The target is a SpoIIAA-like protein from Bacteroidia.

Target sequence: MELYKDQNVVLRYDDERKELLQVWSGFVPAALFRVIIDISTEFIAKNNVDSLISDVTEQKVVSPDDAQYAASALPEMMQYGLKVMAFVIPKDVFTRLSLKKFSDFGRDKPIGYFNSLPEARQWIKVLLDTPVNKTSGEELP

Starting nanobody, numbered sequentially along its chain: QVQLVESGGGLVQAGGSLRLSCAASGFSVGDNLNAWYRQAPGKEREWVAAIRSRDGDTKYADSVKGRFTISRDNAKNTVYLQMNSLKPEDTAVYYCYVLERPLYWGQGTQVTVSA

Computed backbone of the complex, before any changes:
């Protein structure tokens, strides 16, 4: 399902994977960039979305203020039920450094970085398929 | 059933004004992000304006900022686009967008601005 598409942004939802995908390319004007973050946040608030993938491999530089806007939305998305986030990034060191801001929002929140969409999806699948329930009646001292 | 109906388009001289309406039924516009898009002949669709659900914050494309205003009336379940100081470059089919599951687009309304 396509939520938004133009020459610089594709926003797509995969109901089978419960996956919201953002694909960025080139320069995106600040107002549109923030609208795409708003669309993503509101969609997660109203739908059962397990994962968010942000593909920034073809994205040009994003201002620090716009990056902060996006990073500040992540706790809200998690509060609405988002379980995991992944970035698909170029091998460029500078792009990796600018994405470190997202890791500051929760060390116990799963955020991953990958060089391809298939790798991101495989990591998400493993993480979501791993049961967290270790509780039993024998746990008590 | 869920519907979006755009209206208010037409032919107007440069410098004039139009108000577009997007009437919704089957869901509430106030619970969803709303936006307007436009598509001129031979061009790709472009985003024009958006209004955020939770606090009504508005954002505009640079090409229309200061001339266009997005708003909504929850009692009438309708989203508006007030277009002032219209230019020939604003000539397009205008579409209403309401973020919902499933996603809904309107049928479009033609706006033609003559020199």
């Amino acid at each position: 399902m396509e939520l938004y598409k133009d020459q610089n942004v594709v926003l797509r939802y995969d109901d089978e994977r419960k996956e919201l995908l953002q694909v960025w390319s080139g320069f995106v004007p600040a107002a549109l960039f923030r609208v795409i973050i708003d669309i993503s946040t509101e969609f997660i608030a109203k739908n059962n979305v397990d994962s968010l993938i942000s593909d920034v491999t073809e994205q040009k530089v994003v201002s620090p203020d716009d990056a902060q806007y996006a990073a500040s939305a992540l706790p809200e998305m998690m509060q609405y039920g988002l379980k995991v986030m992944a970035f698909v990034i170029p091998k460029d060191v500078f792009t990796r450094l600018s994405l470190k801001k997202f890791s500051d929002f929760g060390r116990d929140k799963p955020i991953g970085y990958f060089n391809s969409l298939p790798e991101a999806r495989q990591w998400i699948k493993v993480l979501l398929d791993t049961p967290v329930n270790k509780t039993s009646g024998e746990e008590l001292p | 059933q869920v519907q979006l109906v755009e209206s208010g388009g037409g032919l107007v001289q440069a410098g004039g004004s139009l108000r577009l309406s997007c009437a919704a039924s089957g869901f509430s516009v106030g619970d969803n992000l709303n936006a307007w898009y436009r598509q001129a002949p031979g061009k790709e669709r472009e985003w024009v304006a958006a209004i955020r659900s939770r606090d009504g914050d508005t954002k505009y494309a640079d090409s229309v900022k200061g001339r266009f205003t997005i708003s909504r009336d929850n009692a009438k379940n309708t989203v508006y686009l007030q277009m002032n100081s219209l230019k020939p470059e604003d000539t397009a089919v205008y579409y209403c967008y309401v973020l919902e599951r499933p996603l809904y687009w309107g049928q479009g309304t033609q706006v033609t601005v003559s020199a």

All structures and outcomes here are computed predictions of the binding interface, not measurements.

## Trial 1: R101G and L103R

The CDR3 edits R101G and L103R are strongly disfavored by the calculation. In the starting design, which is the first reference, binder Arg101 lies against target Met1 and Tyr13 and forms a salt bridge with Asp15, while binder Leu103 rests on target Leu3. The variant has no reliable bound arrangement. Glycine removes the charged side chain, and arginine puts a charge beside a hydrophobic residue, so either edit could be responsible.

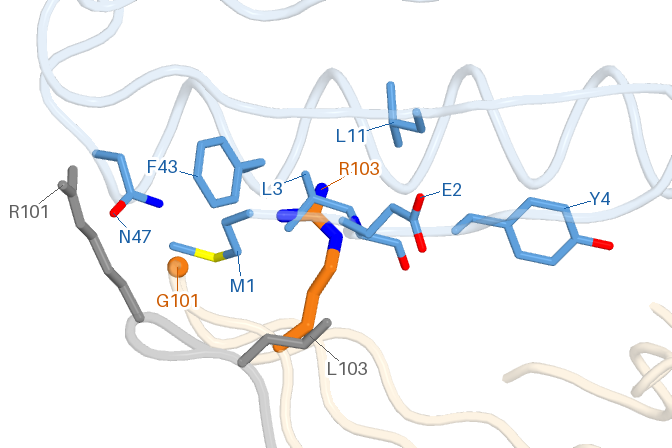
R101G and L103R are laid onto the earlier pose near target Met1, Leu3 and Phe43, with old side chains gray, new ones orange and target residues blue. Throughout, dashed lines are the polar contacts of just the one model drawn; a bond that most other predictions lack is treated as absent in the text.

## Trial 2: K59I and Y97V

With K59I in CDR2 and Y97V in CDR3, the nanobody is predicted to bind far worse, and its position on the target becomes uncertain. Binder Lys59 lies along target Arg34 and Val35, pairs with Asp38 and hydrogen-bonds to Tyr69. Binder Tyr97 touches target Leu3 and hydrogen-bonds to its backbone. The shorter, nonpolar replacements cannot make these polar bonds, which may explain the loss.

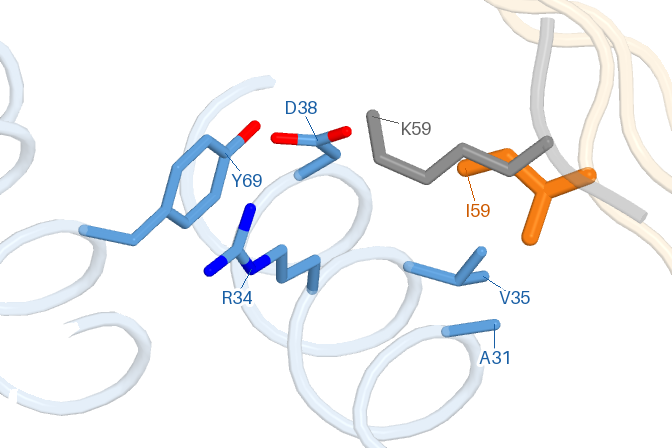
K59I is shown with target Arg34, Val35, Asp38 and Tyr69.

## Trial 3: S28T and N32D

S28T and N32D, both in CDR1, give a design that is far inferior by the score. Binder Ser28 has no persistent target contact, and Asn32 only grazes target Glu42 and Lys46, so the old contacts do little to explain why no dependable complex emerges. Aspartate might be repelled by Glu42, or the loop might change shape.

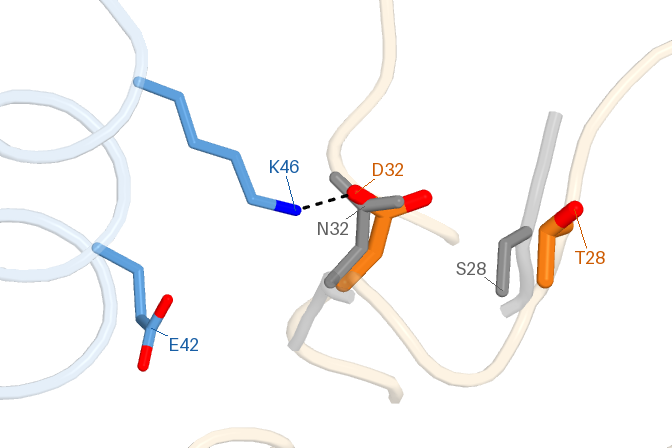
S28T and N32D are shown with target Glu42 and Lys46.

## Trial 4: N32S and R52K

Combining N32S in CDR1 with R52K in CDR2 is expected to enhance affinity. Binder Ser32 hydrogen-bonds to target Lys46, which asparagine only brushed. Binder Lys52 still lies against target Asp38 but gives up the arginine's salt bridge there and its hydrogen bond to Tyr69.

Elsewhere, binder Ser53 adds a hydrogen bond to target Glu42, binder Glu100 gains a salt bridge with Lys46, and binder Ala50 loses contact with Val35. The new bonds around Glu42 and Lys46 plausibly outweigh the losses, though neither edit can be credited alone. Both are carried into the new reference.

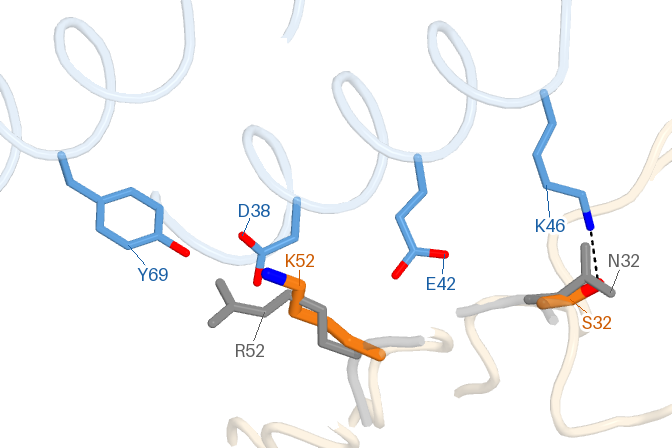
N32S and R52K are shown with target Asp38, Glu42, Lys46 and Tyr69.

## Trial 5: S32E and R54H

The calculation heavily disfavors S32E in CDR1 together with R54H in CDR2. In the reference, binder Ser32 hydrogen-bonds to target Lys46 and binder Arg54 to target Tyr80. The variant cannot be placed with confidence. Glutamate could in principle pair with Lys46, but like the earlier aspartate it brings negative charge near target Glu42. Histidine may also be too short to reach Tyr80.

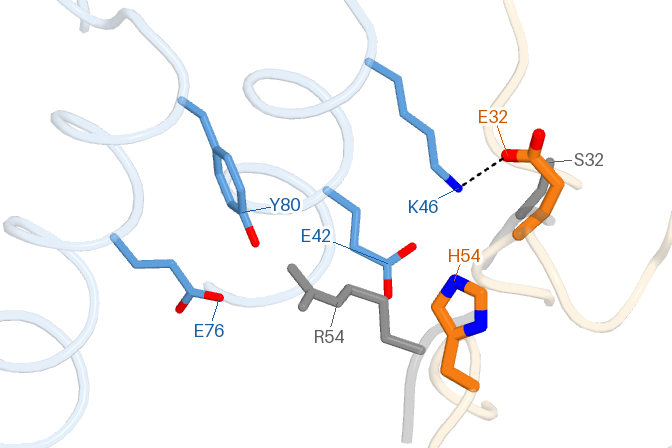
S32E and R54H are shown with target Glu42, Lys46, Glu76 and Tyr80.

## Trial 6: S53G and R101H

S53G in CDR2 and R101H in CDR3 are expected to reduce affinity sharply, leaving the binding mode unresolved. Binder Ser53 bonds to target Glu42 through both its backbone and its hydroxyl, and glycine removes the hydroxyl while loosening the loop. At binder position 101, histidine is shorter than arginine and mostly neutral, so it probably cannot keep the salt bridge to target Asp15.

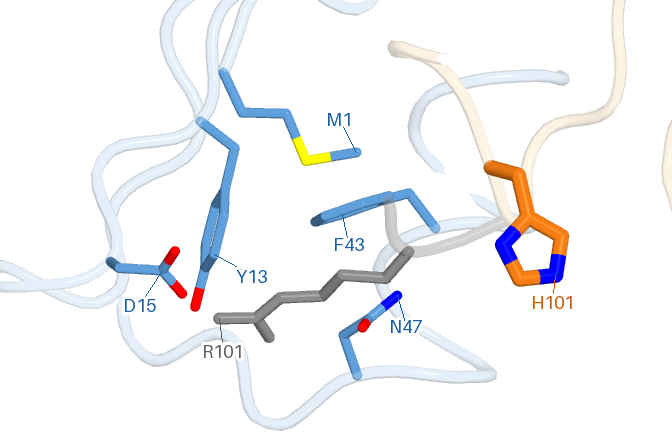
R101H is laid onto the earlier pose with target Met1, Tyr13, Asp15, Phe43 and Asn47.

## Trial 7: Y97L and L99K

A variant carrying Y97L and L99K in CDR3 is predicted to bind much worse. Binder Tyr97 hydrogen-bonds to the backbone of target Leu3, and binder Leu99 nestles against target Ile39, Glu42 and Phe43. No trustworthy complex is found after the edits. Leucine lacks both the tyrosine's ring and its hydroxyl, and lysine may be costly to bury beside Ile39 and Phe43, even with Glu42 nearby.

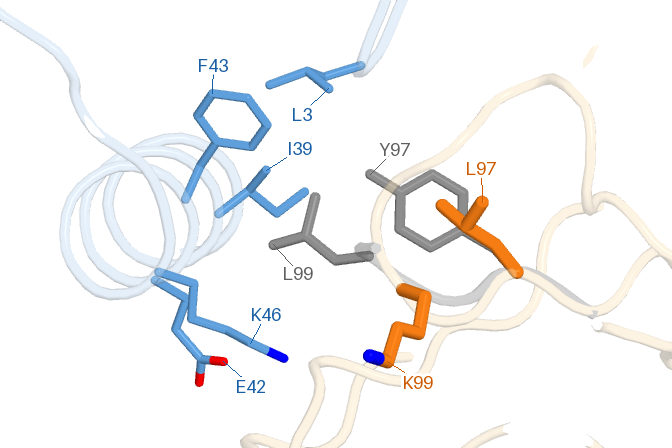
Y97L and L99K are laid onto the earlier pose with target Leu3, Ile39, Glu42, Phe43 and Lys46.

## Trial 8: S32T and K59Y

By the score, S32T in CDR1 with K59Y in CDR2 is greatly inferior, and the docking is again uncertain. Threonine keeps the hydroxyl that binder Ser32 offers target Lys46, though its extra methyl could crowd the site. Tyrosine cannot reproduce the salt bridge from binder Lys59 to target Asp38. Both Lys59 replacements so far accompany large losses, suggesting that its charge and reach matter, but neither is tested alone.

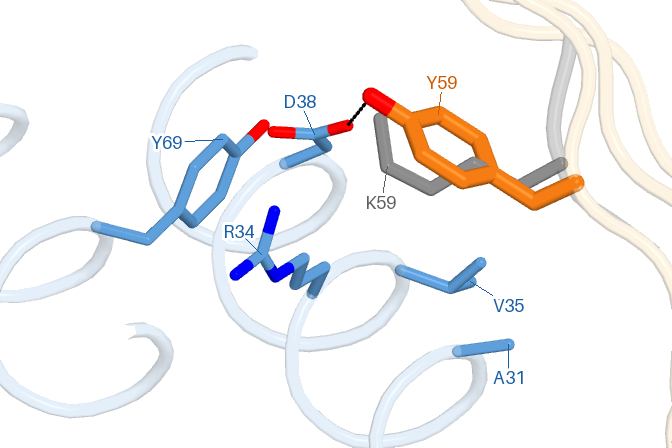
K59Y is shown with target Ala31, Arg34, Val35, Asp38 and Tyr69.

## Trial 9: D31E and L103P

D31E in CDR1 and L103P in CDR3 are favored by the calculation. The edited residues keep their partners: binder Glu31 makes the same backbone hydrogen bond to target Lys46, and binder Pro103 sits on target Leu3 as leucine did. The gains appear elsewhere, with binder Arg54 settling against target Tyr80 and binder Arg101 against Phe43. Proline may stiffen CDR3 in a useful shape, although its contribution cannot be separated from that of Glu31. This design becomes the reference.

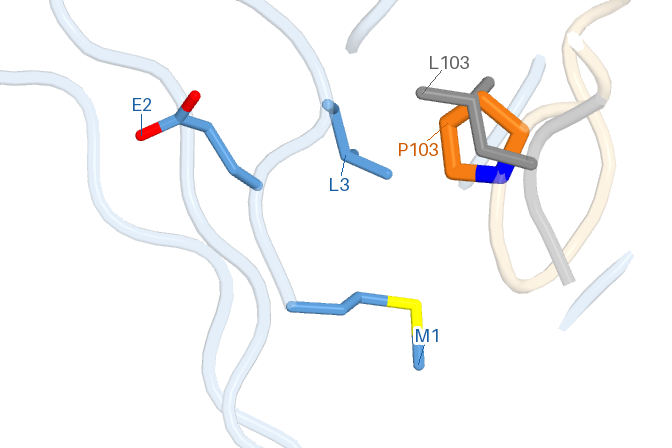
L103P is shown with target Met1, Glu2 and Leu3.

## Trial 10: G30S and D55G

G30S in CDR1 and D55G in CDR2 leave predicted binding essentially unchanged. Neither binder position holds a lasting target contact before or after, which fits their tolerance of these edits. Binder Arg54 stops leaning on target Tyr80, at little apparent cost. The edits are not carried forward.

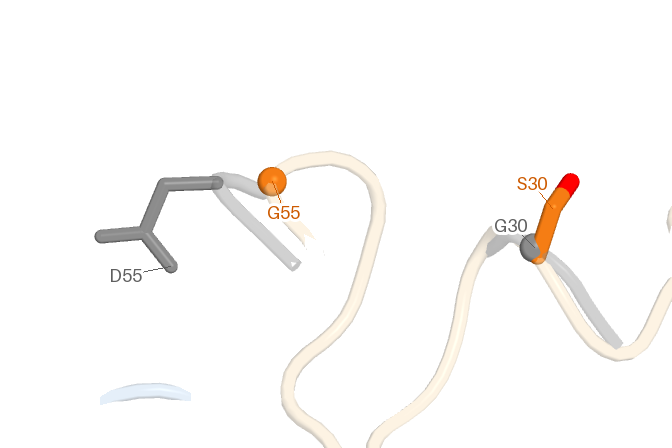
G30S and D55G are shown with no target residue close enough to be drawn.

## Trial 11: L33R and R101L

The pair L33R in CDR1 and R101L in CDR3 is predicted to bind far worse. Binder Leu33 fits against target Asp38, Ile39 and Glu42, with a backbone hydrogen bond to Glu42. The variant yields no credible placement. Arginine might seem suited to those acidic residues, but it may fit poorly over Ile39. Leucine at binder position 101 could touch target Met1, Tyr13 and Phe43, yet cannot form the salt bridge with Asp15.

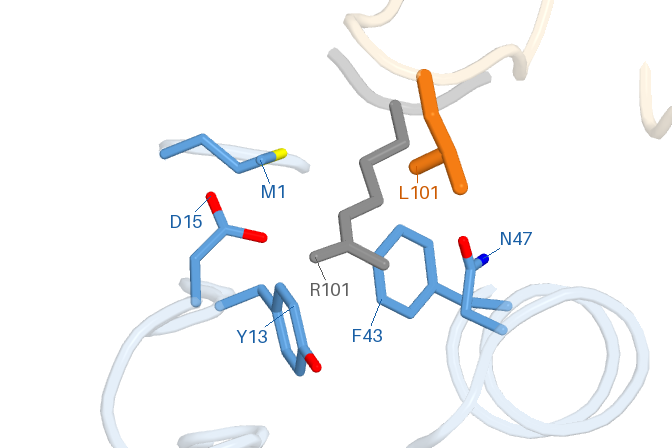
R101L is laid onto the earlier pose with target Met1, Tyr13, Asp15, Phe43 and Asn47.

## Trial 12: K52P and P102G

K52P in CDR2 and P102G in CDR3 are expected to reduce affinity. Binder Pro52 only skims target Asp38 and Glu42, whereas lysine lay firmly against Asp38. Binder position 102 remains in marginal contact with target Met1.

Next to it, binder Arg101 loses the Asp15 salt bridge and its contacts with Met1 and Phe43, gaining a backbone hydrogen bond to target Asn47, while binder Pro103 picks up Met1. A more flexible CDR3 may be letting Arg101 slip, though the lost lysine could also contribute.

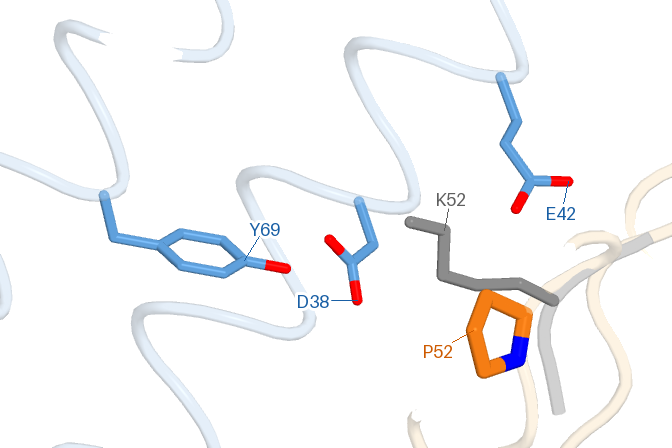
K52P is shown with target Asp38, Glu42 and Tyr69.

## Trial 13: S32M and S53N

The design with S32M in CDR1 and S53N in CDR2 is inferior by the score. Binder Met32 spreads over target Glu42, Phe43 and Lys46 but lacks the serine's hydrogen bond, and binder Asn53 loses hold of Glu42 altogether.

Binder Glu31 trades its backbone bond to Lys46 for a salt bridge. Binder Lys52 and Arg54 now touch Glu42, while binder Leu33 and Leu99 no longer nestle against it. The larger side chains appear to disturb a close polar fit that the new contacts do not replace.

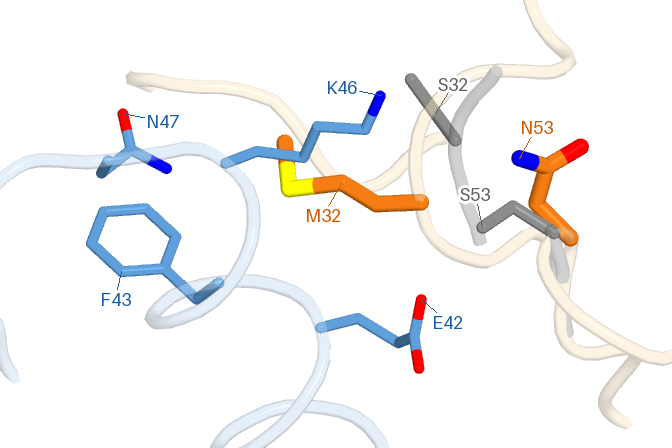
S32M and S53N are shown with target Glu42, Phe43, Lys46 and Asn47.

## Trial 14: L99Y and R101N

L99Y and R101N, both in CDR3, are disfavored by the calculation. Binder Tyr99 keeps target Ile39 and reaches Leu3 but leaves Glu42 and Phe43. Binder Asn101 retains Tyr13 and Phe43 and hydrogen-bonds to Asn47, while losing Met1 and the Asp15 salt bridge. Binder Lys52 gains contact with Glu42, and Pro103 with Met1. A neutral hydrogen bond may be a poor substitute for the ion pair, and tyrosine may fit less snugly than leucine.

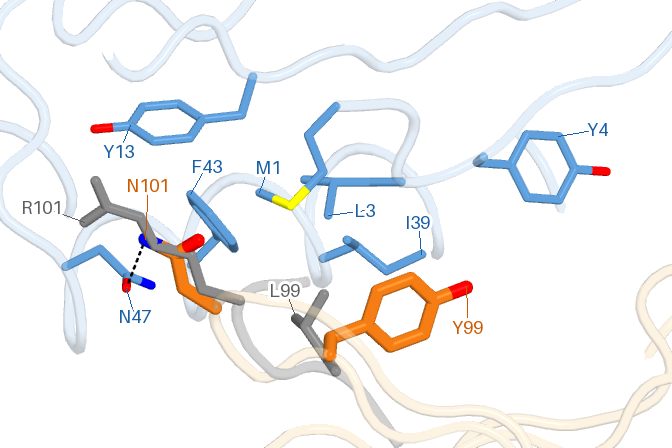
L99Y and R101N are shown with target Met1, Leu3, Tyr13, Ile39, Phe43 and Asn47.

## Trial 15: S53A and Y97F

With S53A in CDR2 and Y97F in CDR3, the design is predicted to bind about as well as the reference. Binder Ala53 keeps the backbone hydrogen bond to target Glu42 but loses the side-chain one. Binder Phe97 no longer bonds to target Leu3 and touches it only lightly.

Binder Lys52 and Arg54 gain contact with Glu42, and Arg54 forms a salt bridge with target Glu76, which may compensate. Neither hydroxyl seems essential, so the earlier losses with Val97 and Leu97 may reflect the missing ring or the accompanying edits. The reference stands.

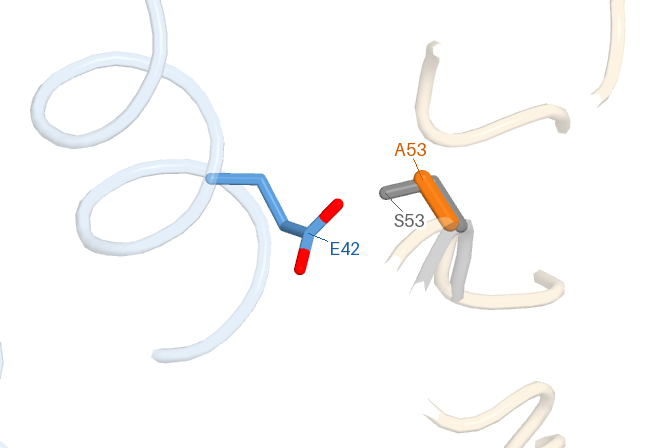
S53A is shown with target Glu42.

## Final design

The best design is that of trial 9. It carries D31E, N32S, R52K and L103P and is predicted to bind far better than the start, with a confidently modelled interface.

Final sequence: QVQLVESGGGLVQAGGSLRLSCAASGFSVGESLNAWYRQAPGKEREWVAAIKSRDGDTKYADSVKGRFTISRDNAKNTVYLQMNSLKPEDTAVYYCYVLERPPYWGQGTQVTVSA

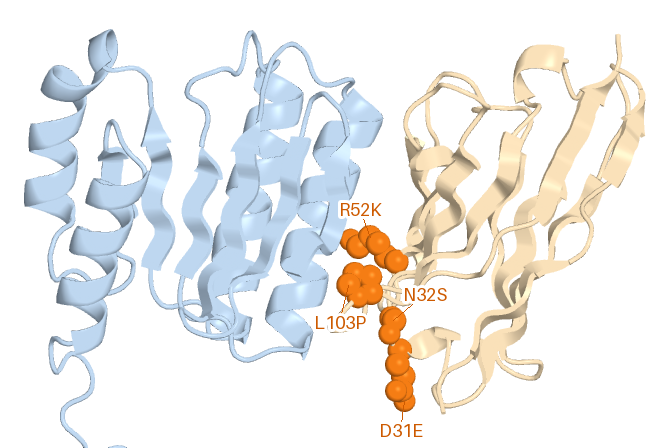
The final complex is shown with the target pale blue, the binder pale orange and the side chains that differ from the start as orange spheres.

## What this target wants

Because all edits come in pairs, preferences at single positions are inferences. The predictions favor hydrophobic cover for the target's helical face: binder Trp47 on Ala31, Leu32 and Val35, Leu33 on Ile39, and Leu99 on Ile39 and Phe43. Along the target's N-terminal strand, binder Tyr37 and Trp47 meet Tyr4, while an aromatic residue at 97 and proline at 103 suit Leu3.

Around that core, the predictions favor long, positive binder side chains, with Lys59 and Lys52 at target Asp38 and Arg101 reaching Asp15. Target Glu42 and Lys46 are best met by small residues, serine at binder position 32 and serine or alanine at 53, supported by backbone bonds from Glu31 and Leu33 and a salt bridge from Glu100.

The disfavored designs suggest avoiding replacement of binder Lys59 or Arg101, positive charge at 33, 99 or 103, acidic or larger residues at 32, and proline at 52 combined with glycine at 102.